# Mutations in a minibinder against a TerB family protein

The target was a TerB family tellurite resistance protein from Cyanophyceae.

Target sequence: MNTYKTLLAFVLALNDLDTPLTQAEKNILGEIGDQLDAQPLAWESYTQPHLLKMITANPRLDQLYKTYQSQLNNTGDIPLELLPTPAEIQQLSNTSNFWAMKGFPPKSPPTGYDQQINNVVIVTSRSKQPETAVKKLPWEKIKHFLNNQSN

Starting binder sequence: SKKLTEQQKRRARYLKKNRKDFREFLEKELGREVSDDEVDEQIYEFAAKDYENSLHDFFPFLLEKLAQ

This is the structural model for those sequences.
Amino acid sequence: MNTYKTLLAFVLALNDLDTPLTQAEKNILGEIGDQLDAQPLAWESYTQPHLLKMITANPRLDQLYKTYQSQLNNTGDIPLELLPTPAEIQQLSNTSNFWAMKGFPPKSPPTGYDQQINNVVIVTSRSKQPETAVKKLPWEKIKHFLNNQSN
Amino acid sequence: SKKLTEQQKRRARYLKKNRKDFREFLEKELGREVSDDEVDEQIYEFAAKDYENSLHDFFPFLLEKLAQ
Repeated sequence: MNTYKTLLAFVLALNDLDTPLTQAEKNILGEIGDQLDAQPLAWESYTQPHLLKMITANPRLDQLYKTYQSQLNNTGDIPLELLPTPAEIQQLSNTSNFWAMKGFPPKSPPTGYDQQINNVVIVTSRSKQPETAVKKLPWEKIKHFLNNQSN
Repeated sequence: SKKLTEQQKRRARYLKKNRKDFREFLEKELGREVSDDEVDEQIYEFAAKDYENSLHDFFPFLLEKLAQ
């Protein structure tokens, strides 16, 4: 089982969400993104449970999340080319309504499935409206893949 | 010797951003007040530690506080 499918299910659910997050949800998500940036290897044991608590407390987000979680659990590895590219993720950090991120370092384009998903969450979580920022990334390829089960 | 890796620098910036909450965490763990100089020393020490000991108890402390 891919250890980062939880984050992918979350960003797909957030992309589908058509209501704003509350400020409390934005604060928690912003902190989760900061913790992923500071120590990504703490995700599974120390950070993920709190993301799941936030999701469960929001019925619309929870329903969307569980749908994508089920689809992702019924498939194998997701091809990297279905995800937003490193350039698209970097462009989002340069052009969105982010509060000042002077501590967010420039990086080489991320490689590998885990790094791309972590970077999407880090970048979108720092926006004033993460639920809007995530929609600026292209998710159609992976949604078509999951709906059709085609490879 | 004093050179932090890029990941350690991100940890240090994170702890500095959350200085007030990190001080509160340290005071809770130690059961006493912590001076400004000791907080600065602990920011460096926590940022420089390897993965297994770095930040793992502080992360849930801050997330639970935000969930109140």

All structures and judgments of binding described here came from prediction, and none was measured.

1. The first candidate changed binder arginine 10 to glutamate, serine 54 to isoleucine and glutamate 64 to leucine. Ser54 had hydrogen-bonded to target Gln39, while Arg10 had grazed target Asp37 and Lys107, and Glu64 target His50. The modelled interaction became much weaker, and the starting design was retained. No reliable pose emerged. Isoleucine lacks serine's hydroxyl, and Glu10 may have repelled Asp37.

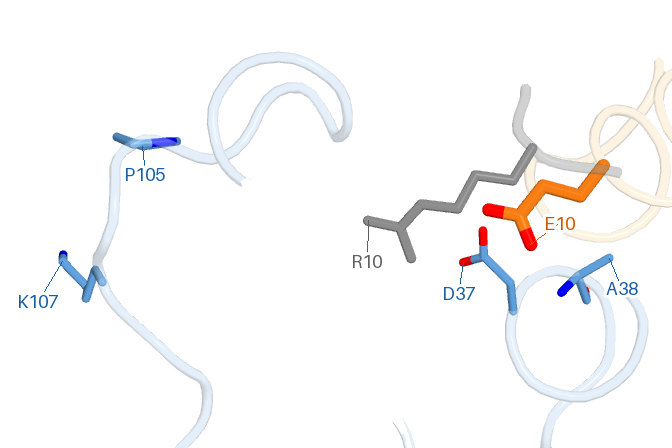
Arginine 10 to glutamate near target Asp37 and Lys107, with the old side chain gray, the new one orange and target residues blue. In every panel, a dashed line is a polar contact in that particular model; the discussion ignores those that don't recur across predictions.

2. Glutamate 52 to proline was paired with leucine 62 to arginine. Glu52, in a binder loop, had no lasting target contact, and Leu62, in helix 3, had rested against target Glu31. The predicted effect was strongly negative, and neither mutation was kept. The binder could not be placed with confidence. Proline restricts the backbone and may have distorted the loop.

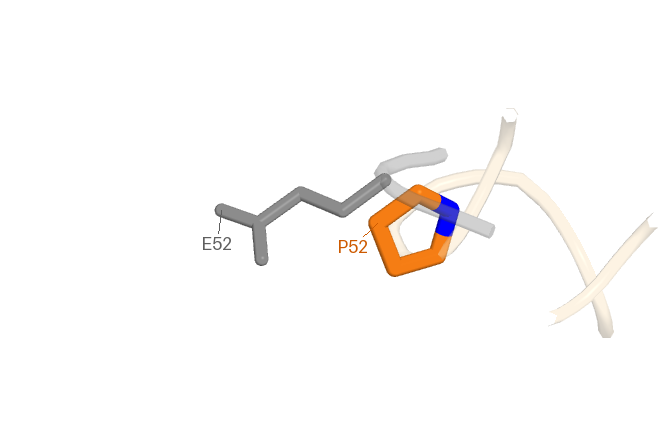
Glutamate 52 to proline, overlaid on the earlier pose, with no target residue close enough to draw.

3. Next came lysine 17 to asparagine and leucine 62 to threonine. Lys17, in helix 1, had formed a salt bridge with target Asp34, and Leu62 had lain against target Glu31. The pair was predicted to diminish binding sharply and was dropped. The pose was uncertain, but neutral asparagine cannot form a salt bridge, and threonine may have been too short to reach Glu31.

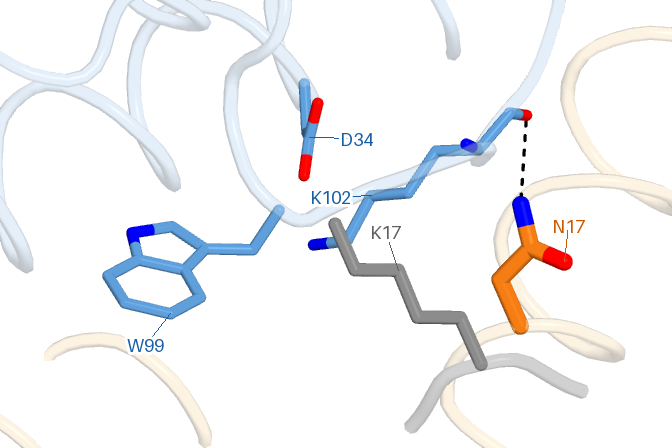
Lysine 17 to asparagine beside target Asp34, Trp99 and Lys102.

4. This candidate combined glutamine 7 to leucine, tyrosine 51 to leucine and alanine 67 to lysine. Gln7 had hydrogen-bonded to the target backbone at Asp37 and Ala38. Tyr51 had packed against and hydrogen-bonded to target Gln39 and Leu41, while Ala67 had brushed target Ile28. The modelled interface deteriorated severely, leaving the starting design ahead. No dependable pose was found, perhaps because leucine side chains cannot supply hydrogen bonds.

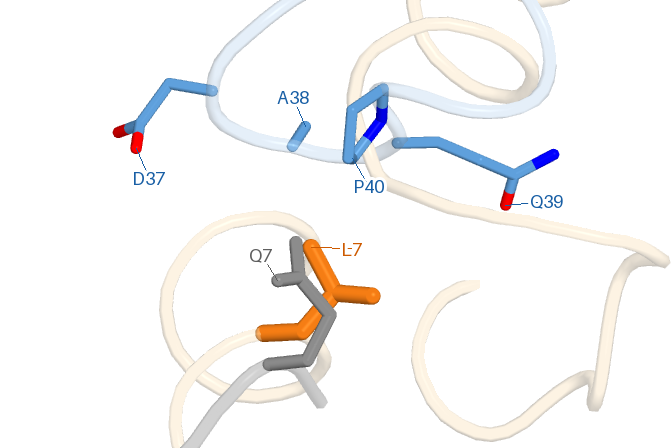
Glutamine 7 to leucine, overlaid on the earlier pose near target Asp37 through Pro40.

5. Glutamine 7 to tyrosine accompanied tyrosine 14 to asparagine and tyrosine 51 to isoleucine. Gln7 had bonded to the target backbone, and Tyr51 to target Gln39 and Leu41. Tyr14 had covered target Glu31, Asp34, Gln35 and Ala38, hydrogen-bonding to the first. The set was predicted to be very harmful and was discarded. Placement was unreliable. Losing two broad aromatic surfaces plausibly contributed.

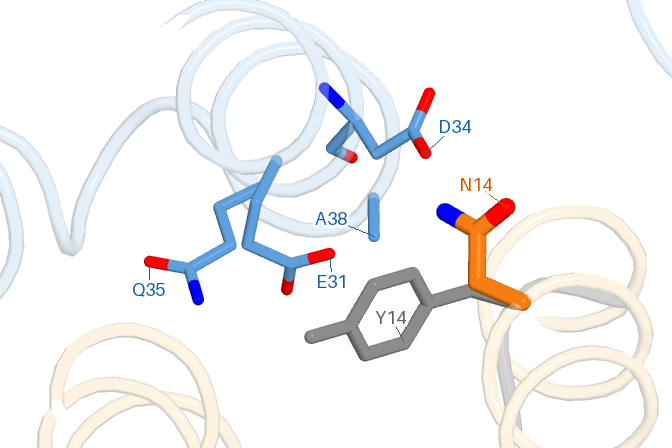
Tyrosine 14 to asparagine, overlaid on the earlier pose near target Glu31, Asp34, Gln35 and Ala38.

6. Glutamate 52 to proline returned, now with proline 60 to lysine. Glu52 had lacked a regular partner, and Pro60 had only skimmed target Tyr46 and His50. The modelled interaction was far weaker, so the starting design stayed. No convincing pose resulted. Both candidates containing Pro52 had fared alike, casting suspicion on a stiffened loop without isolating it.

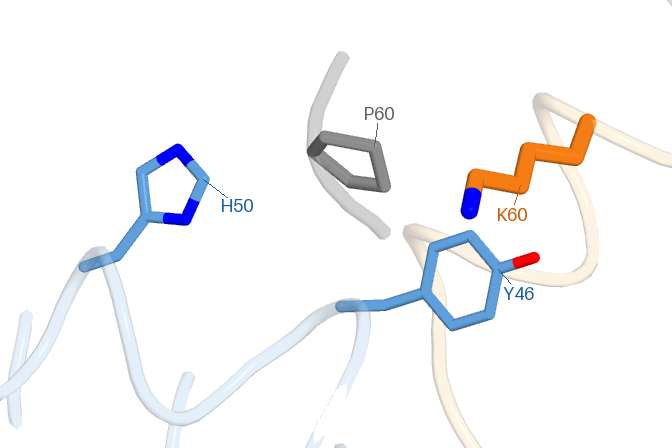
Proline 60 to lysine, overlaid on the earlier pose near target Tyr46 and His50.

7. The mutations here were lysine 17 to glutamate, tyrosine 51 to alanine and leucine 66 to phenylalanine. On the target, Lys17 had paired with Asp34, Tyr51 had engaged Gln39 and Leu41, and Leu66 had touched Glu31. Predicted binding diminished greatly, and all three were set aside. The pose was unresolved. Likely costs included placing an acid opposite Asp34 and removing the tyrosine ring.

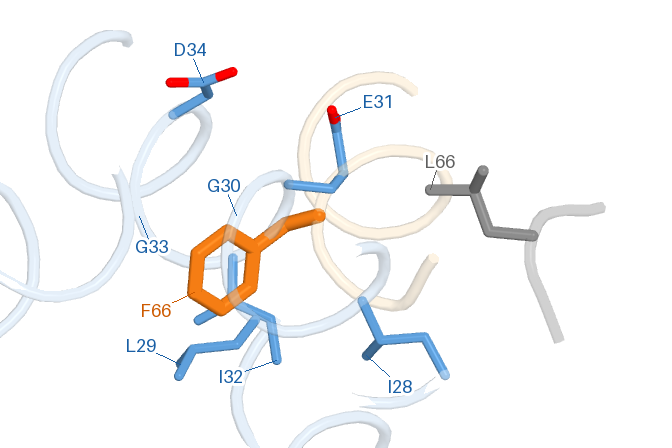
Leucine 66 to phenylalanine, overlaid on the earlier pose near target Ile28 through Asp34.

8. Glutamine 7 to lysine was tried with serine 54 to alanine and glutamate 64 to serine. Gln7 and Ser54 had hydrogen-bonded along target Asp37 to Gln39, whereas Glu64 had scarcely reached target His50. The predicted effect was heavily negative, and nothing was carried forward. Lys7 found no steady partner, Ala54 only grazed Gln39, and binder Arg11 lost its packing against target Ala38. The missing hydrogen bonds offered the simplest explanation.

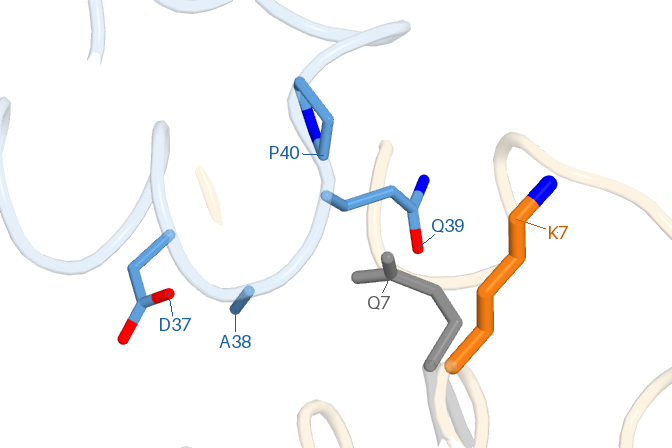
Glutamine 7 to lysine beside target Asp37 through Pro40.

9. Helix 3 received histidine 56 to isoleucine and leucine 66 to arginine. The old residues had packed against target Tyr46 and Glu31, respectively. The modelled interface deteriorated markedly, and the starting design remained the best design so far. Ile56 still met Tyr46, Arg66 formed a salt bridge with Glu31, and binder Arg10 settled against target Asp37. However, binder Tyr14 lost packing, and Phe59 a backbone hydrogen bond, with target Gln35. These mixed changes did not readily explain so large a decline.

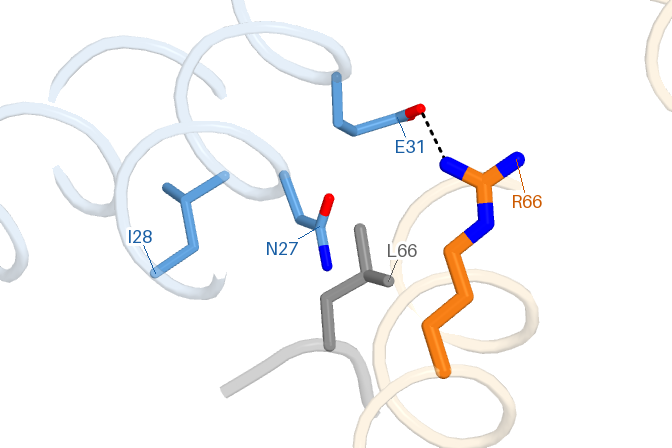
Leucine 66 to arginine beside target Asn27, Ile28 and Glu31.

10. Arginine 11 to aspartate was combined with serine 54 to glycine. Arg11 had leaned on target Ala38, and Ser54 had hydrogen-bonded to target Gln39. Predicted to be highly harmful, the pair was abandoned. No trustworthy pose was obtained. Aspartate may have been unwelcome near an acidic target helix, while glycine removed a hydroxyl and could have loosened binder helix 3.

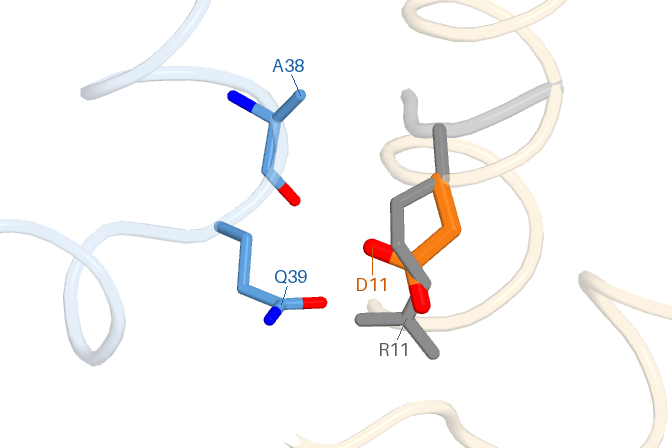
Arginine 11 to aspartate, overlaid on the earlier pose near target Ala38 and Gln39.

11. Proline 60 to lysine was joined with leucine 62 to arginine. Pro60 had lightly touched target Tyr46 and His50, and Leu62 had packed against target Glu31. The modelled interaction got stronger, and this candidate became the best design so far. Arg62 kept the packing and added a salt bridge to Glu31. Lys60 hydrogen-bonded to Tyr46 through its backbone, which, unlike proline's, has an amide hydrogen. Binder Glu52 gained contacts with target Gln39 and Leu41, and binder Leu66 with target Asn27, though some contacts with target Gln35 disappeared. Either mutation could have supplied the benefit. Each had previously been paired with Pro52, which now looked the likelier cause of those declines.

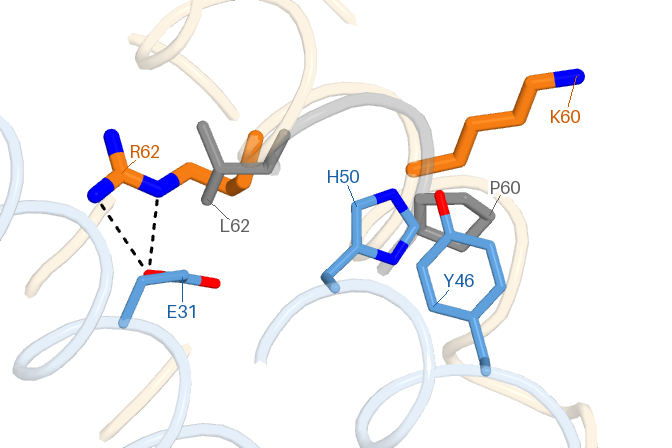
Leucine 62 to arginine and proline 60 to lysine, with target Glu31, Tyr46 and His50.

12. Leucine 55 to isoleucine and leucine 66 to alanine were made on this new background. Leu55 had met target Gln39 through packing and a backbone hydrogen bond, and Leu66 had rested on target Asn27 and Glu31. Predicted binding was essentially unchanged, and the mutations were not adopted. Ile55 only brushed Gln39, while Ala66 packed against target Ile28. The binder loop lost backbone bonds to Gln39, but contacts with target Gln35 returned, so gains and losses may have cancelled.

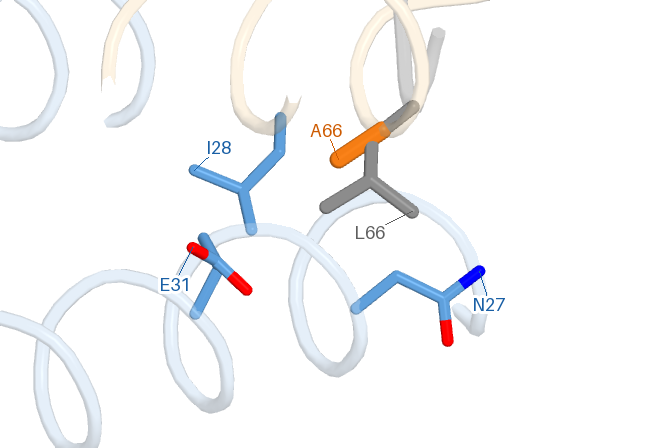
Leucine 66 to alanine beside target Asn27, Ile28 and Glu31.

13. Glutamine 7 to phenylalanine came with leucine 66 to histidine. Gln7 had bonded to the backbone of target Asp37 and Ala38, and Leu66 had contacted target Asn27 and Glu31. A much weaker modelled interaction resulted, and both were rejected. The binder had no well-defined placement. Phenylalanine's inability to replace the amide's hydrogen bonds was a plausible cause, though histidine may have contributed.

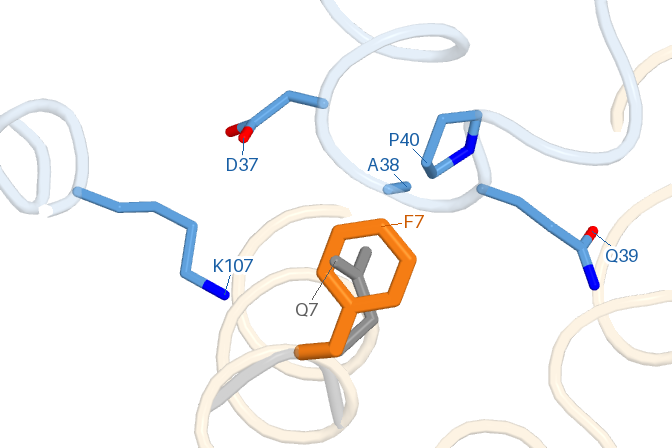
Glutamine 7 to phenylalanine, overlaid on the earlier pose near target Asp37 through Pro40.

14. Another candidate carried glutamine 7 to tryptophan and lysine 60 to glutamate. Gln7 had held the target backbone, and the backbone of Lys60 had bonded to target Tyr46. The predicted effect was negative, so Gln7 and Lys60 stayed. Trp7 packed against target Pro40, Glu60 hydrogen-bonded to target His50, and contacts with target Gln35 reappeared, but binder Arg11 left target Ala38. The new contacts apparently compensated only partly for those lost.

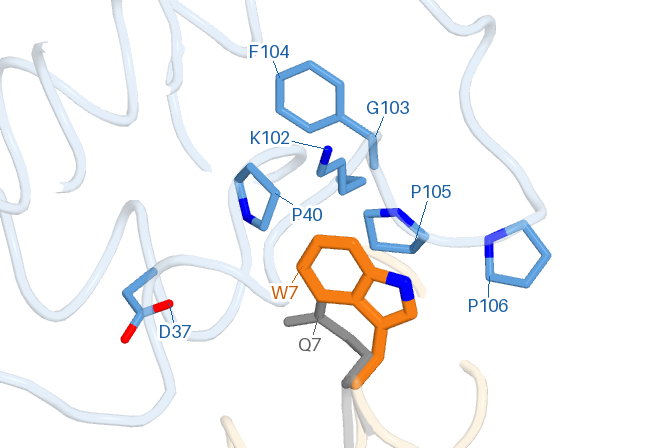
Glutamine 7 to tryptophan near target Asp37, Pro40 and Phe104, with the old binder overlaid on the new pose.

15. Helix 1 received glutamate 6 to lysine and tyrosine 14 to glycine. Glu6 had made marginal contact with target Lys107. Tyr14 had hydrogen-bonded to target Glu31 and lain across it, Asp34 and Ala38. The mutations were predicted to diminish binding drastically and went no further. No credible pose remained. Glycine removes the whole side chain and tends to destabilize helices, making it the more probable cause.

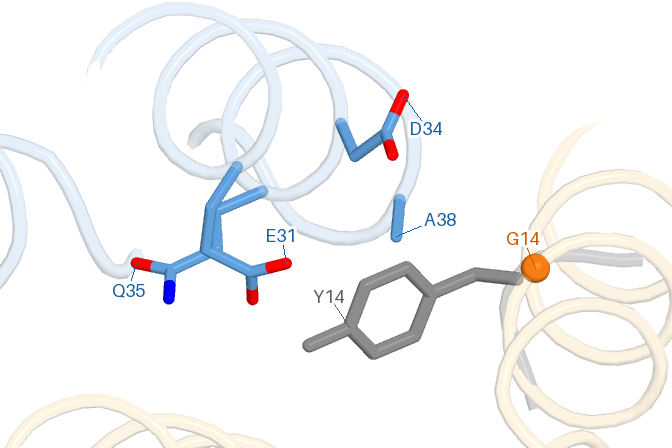
Tyrosine 14 to glycine, overlaid on the earlier pose near target Glu31, Asp34, Gln35 and Ala38.

16. Leucine 30 to tyrosine, glutamate 52 to alanine and histidine 56 to isoleucine were introduced together. Leu30 had no persistent target contact, Glu52 had met target Leu41 and bonded through its backbone to target Gln39, and His56 had touched target Tyr46. The modelled interface improved, and all three entered the best design so far. Tyr30 stayed out of the interface, Ala52 kept only the Leu41 packing, and Ile56 spanned target Ala42 and Tyr46. A better nonpolar fit was plausible, although no mutation was isolated. The presence of Ile56 here suggested that Arg66 had been the liability in candidate 9, albeit on a different background.

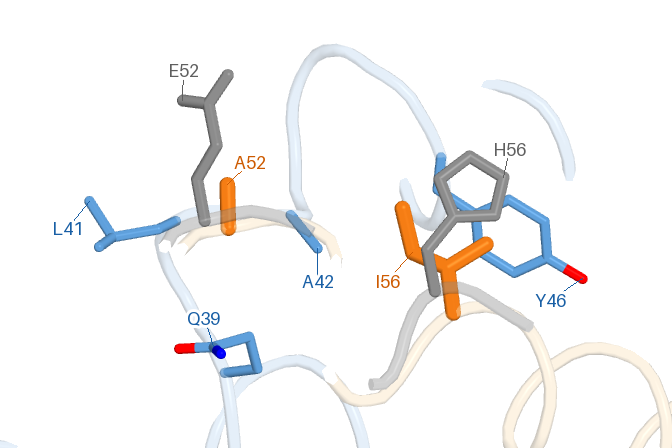
Glutamate 52 to alanine and histidine 56 to isoleucine, with target Gln39, Leu41, Ala42 and Tyr46.

17. That design was given serine 54 to histidine and arginine 62 to asparagine. Ser54 had hydrogen-bonded to target Gln39, and Arg62 had made both packing contact and a salt bridge with target Glu31. The modelled interaction weakened greatly, and neither was retained. His54 had no consistent partner, and Asn62 hardly reached Glu31. Histidine probably fitted the serine site poorly, while asparagine lacked arginine's length and charge.

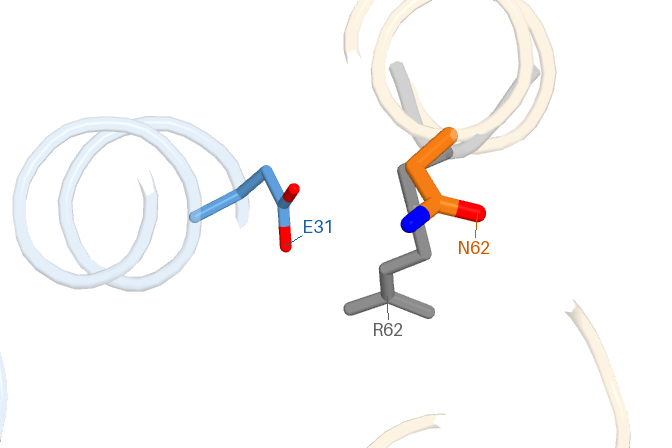
Arginine 62 to asparagine beside target Glu31.

18. Arginine 10 to glutamine was coupled with arginine 11 to lysine. By now Arg10 had a salt bridge to target Asp37 and a hydrogen bond to the backbone of target Phe104, while Arg11 packed against target Ala38 and hydrogen-bonded to target Gln39. The pair was predicted to be very harmful and was not kept. Both replacements merely grazed those partners, although binder Ala52 gained a backbone bond to Gln39 and Leu66 reached target Ile28. Arginine's reach and multiple hydrogen-bond donors seemed to matter at one or both positions.

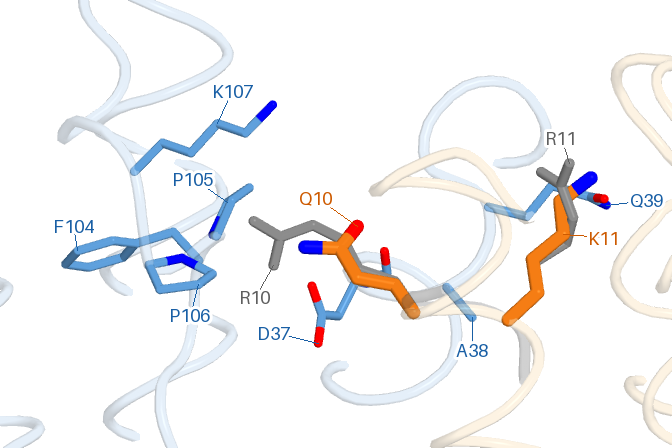
Arginine 10 to glutamine and arginine 11 to lysine, with target Asp37, Ala38, Gln39 and Phe104.

Candidate 16 was the best overall, with a confidently modelled interface and far stronger predicted binding than the start. It carried leucine 30 to tyrosine, glutamate 52 to alanine, histidine 56 to isoleucine, proline 60 to lysine and leucine 62 to arginine.

Final binder sequence: SKKLTEQQKRRARYLKKNRKDFREFLEKEYGREVSDDEVDEQIYEFAAKDYANSLIDFFKFRLEKLAQ

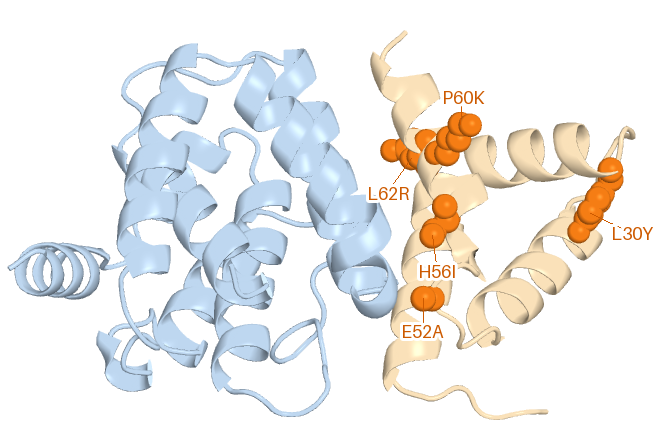
The final complex, with the target pale blue, the binder pale orange and side chains that differ from the start as orange spheres.

The predictions favored long, positive side chains facing the target's acidic helix: binder Arg62 at Glu31, Lys17 at Asp34 and Arg10 at Asp37, with the ring of Tyr14 lying along that helix. Around its end they favored specific hydrogen-bonding groups, with binder Gln7 meeting the target backbone, and Arg11, Ser54 and the backbone of Tyr51 converging on target Gln39. Nonpolar binder residues completed the interface: Ala52 on target Leu41, Ile56, Phe59 and Leu63 around target Tyr46, and Leu66 beside target Asn27 and Glu31. Binder position 60 appeared to suit a backbone free to bond with Tyr46.

The predictions disfavored binders with acids at positions 10, 11 or 17, proline at 52, or replacements for Gln7, Tyr14, Tyr51 or Ser54, although each of these was tried only alongside other mutations. An added salt bridge, as with Arg66, did not by itself assure stronger predicted binding.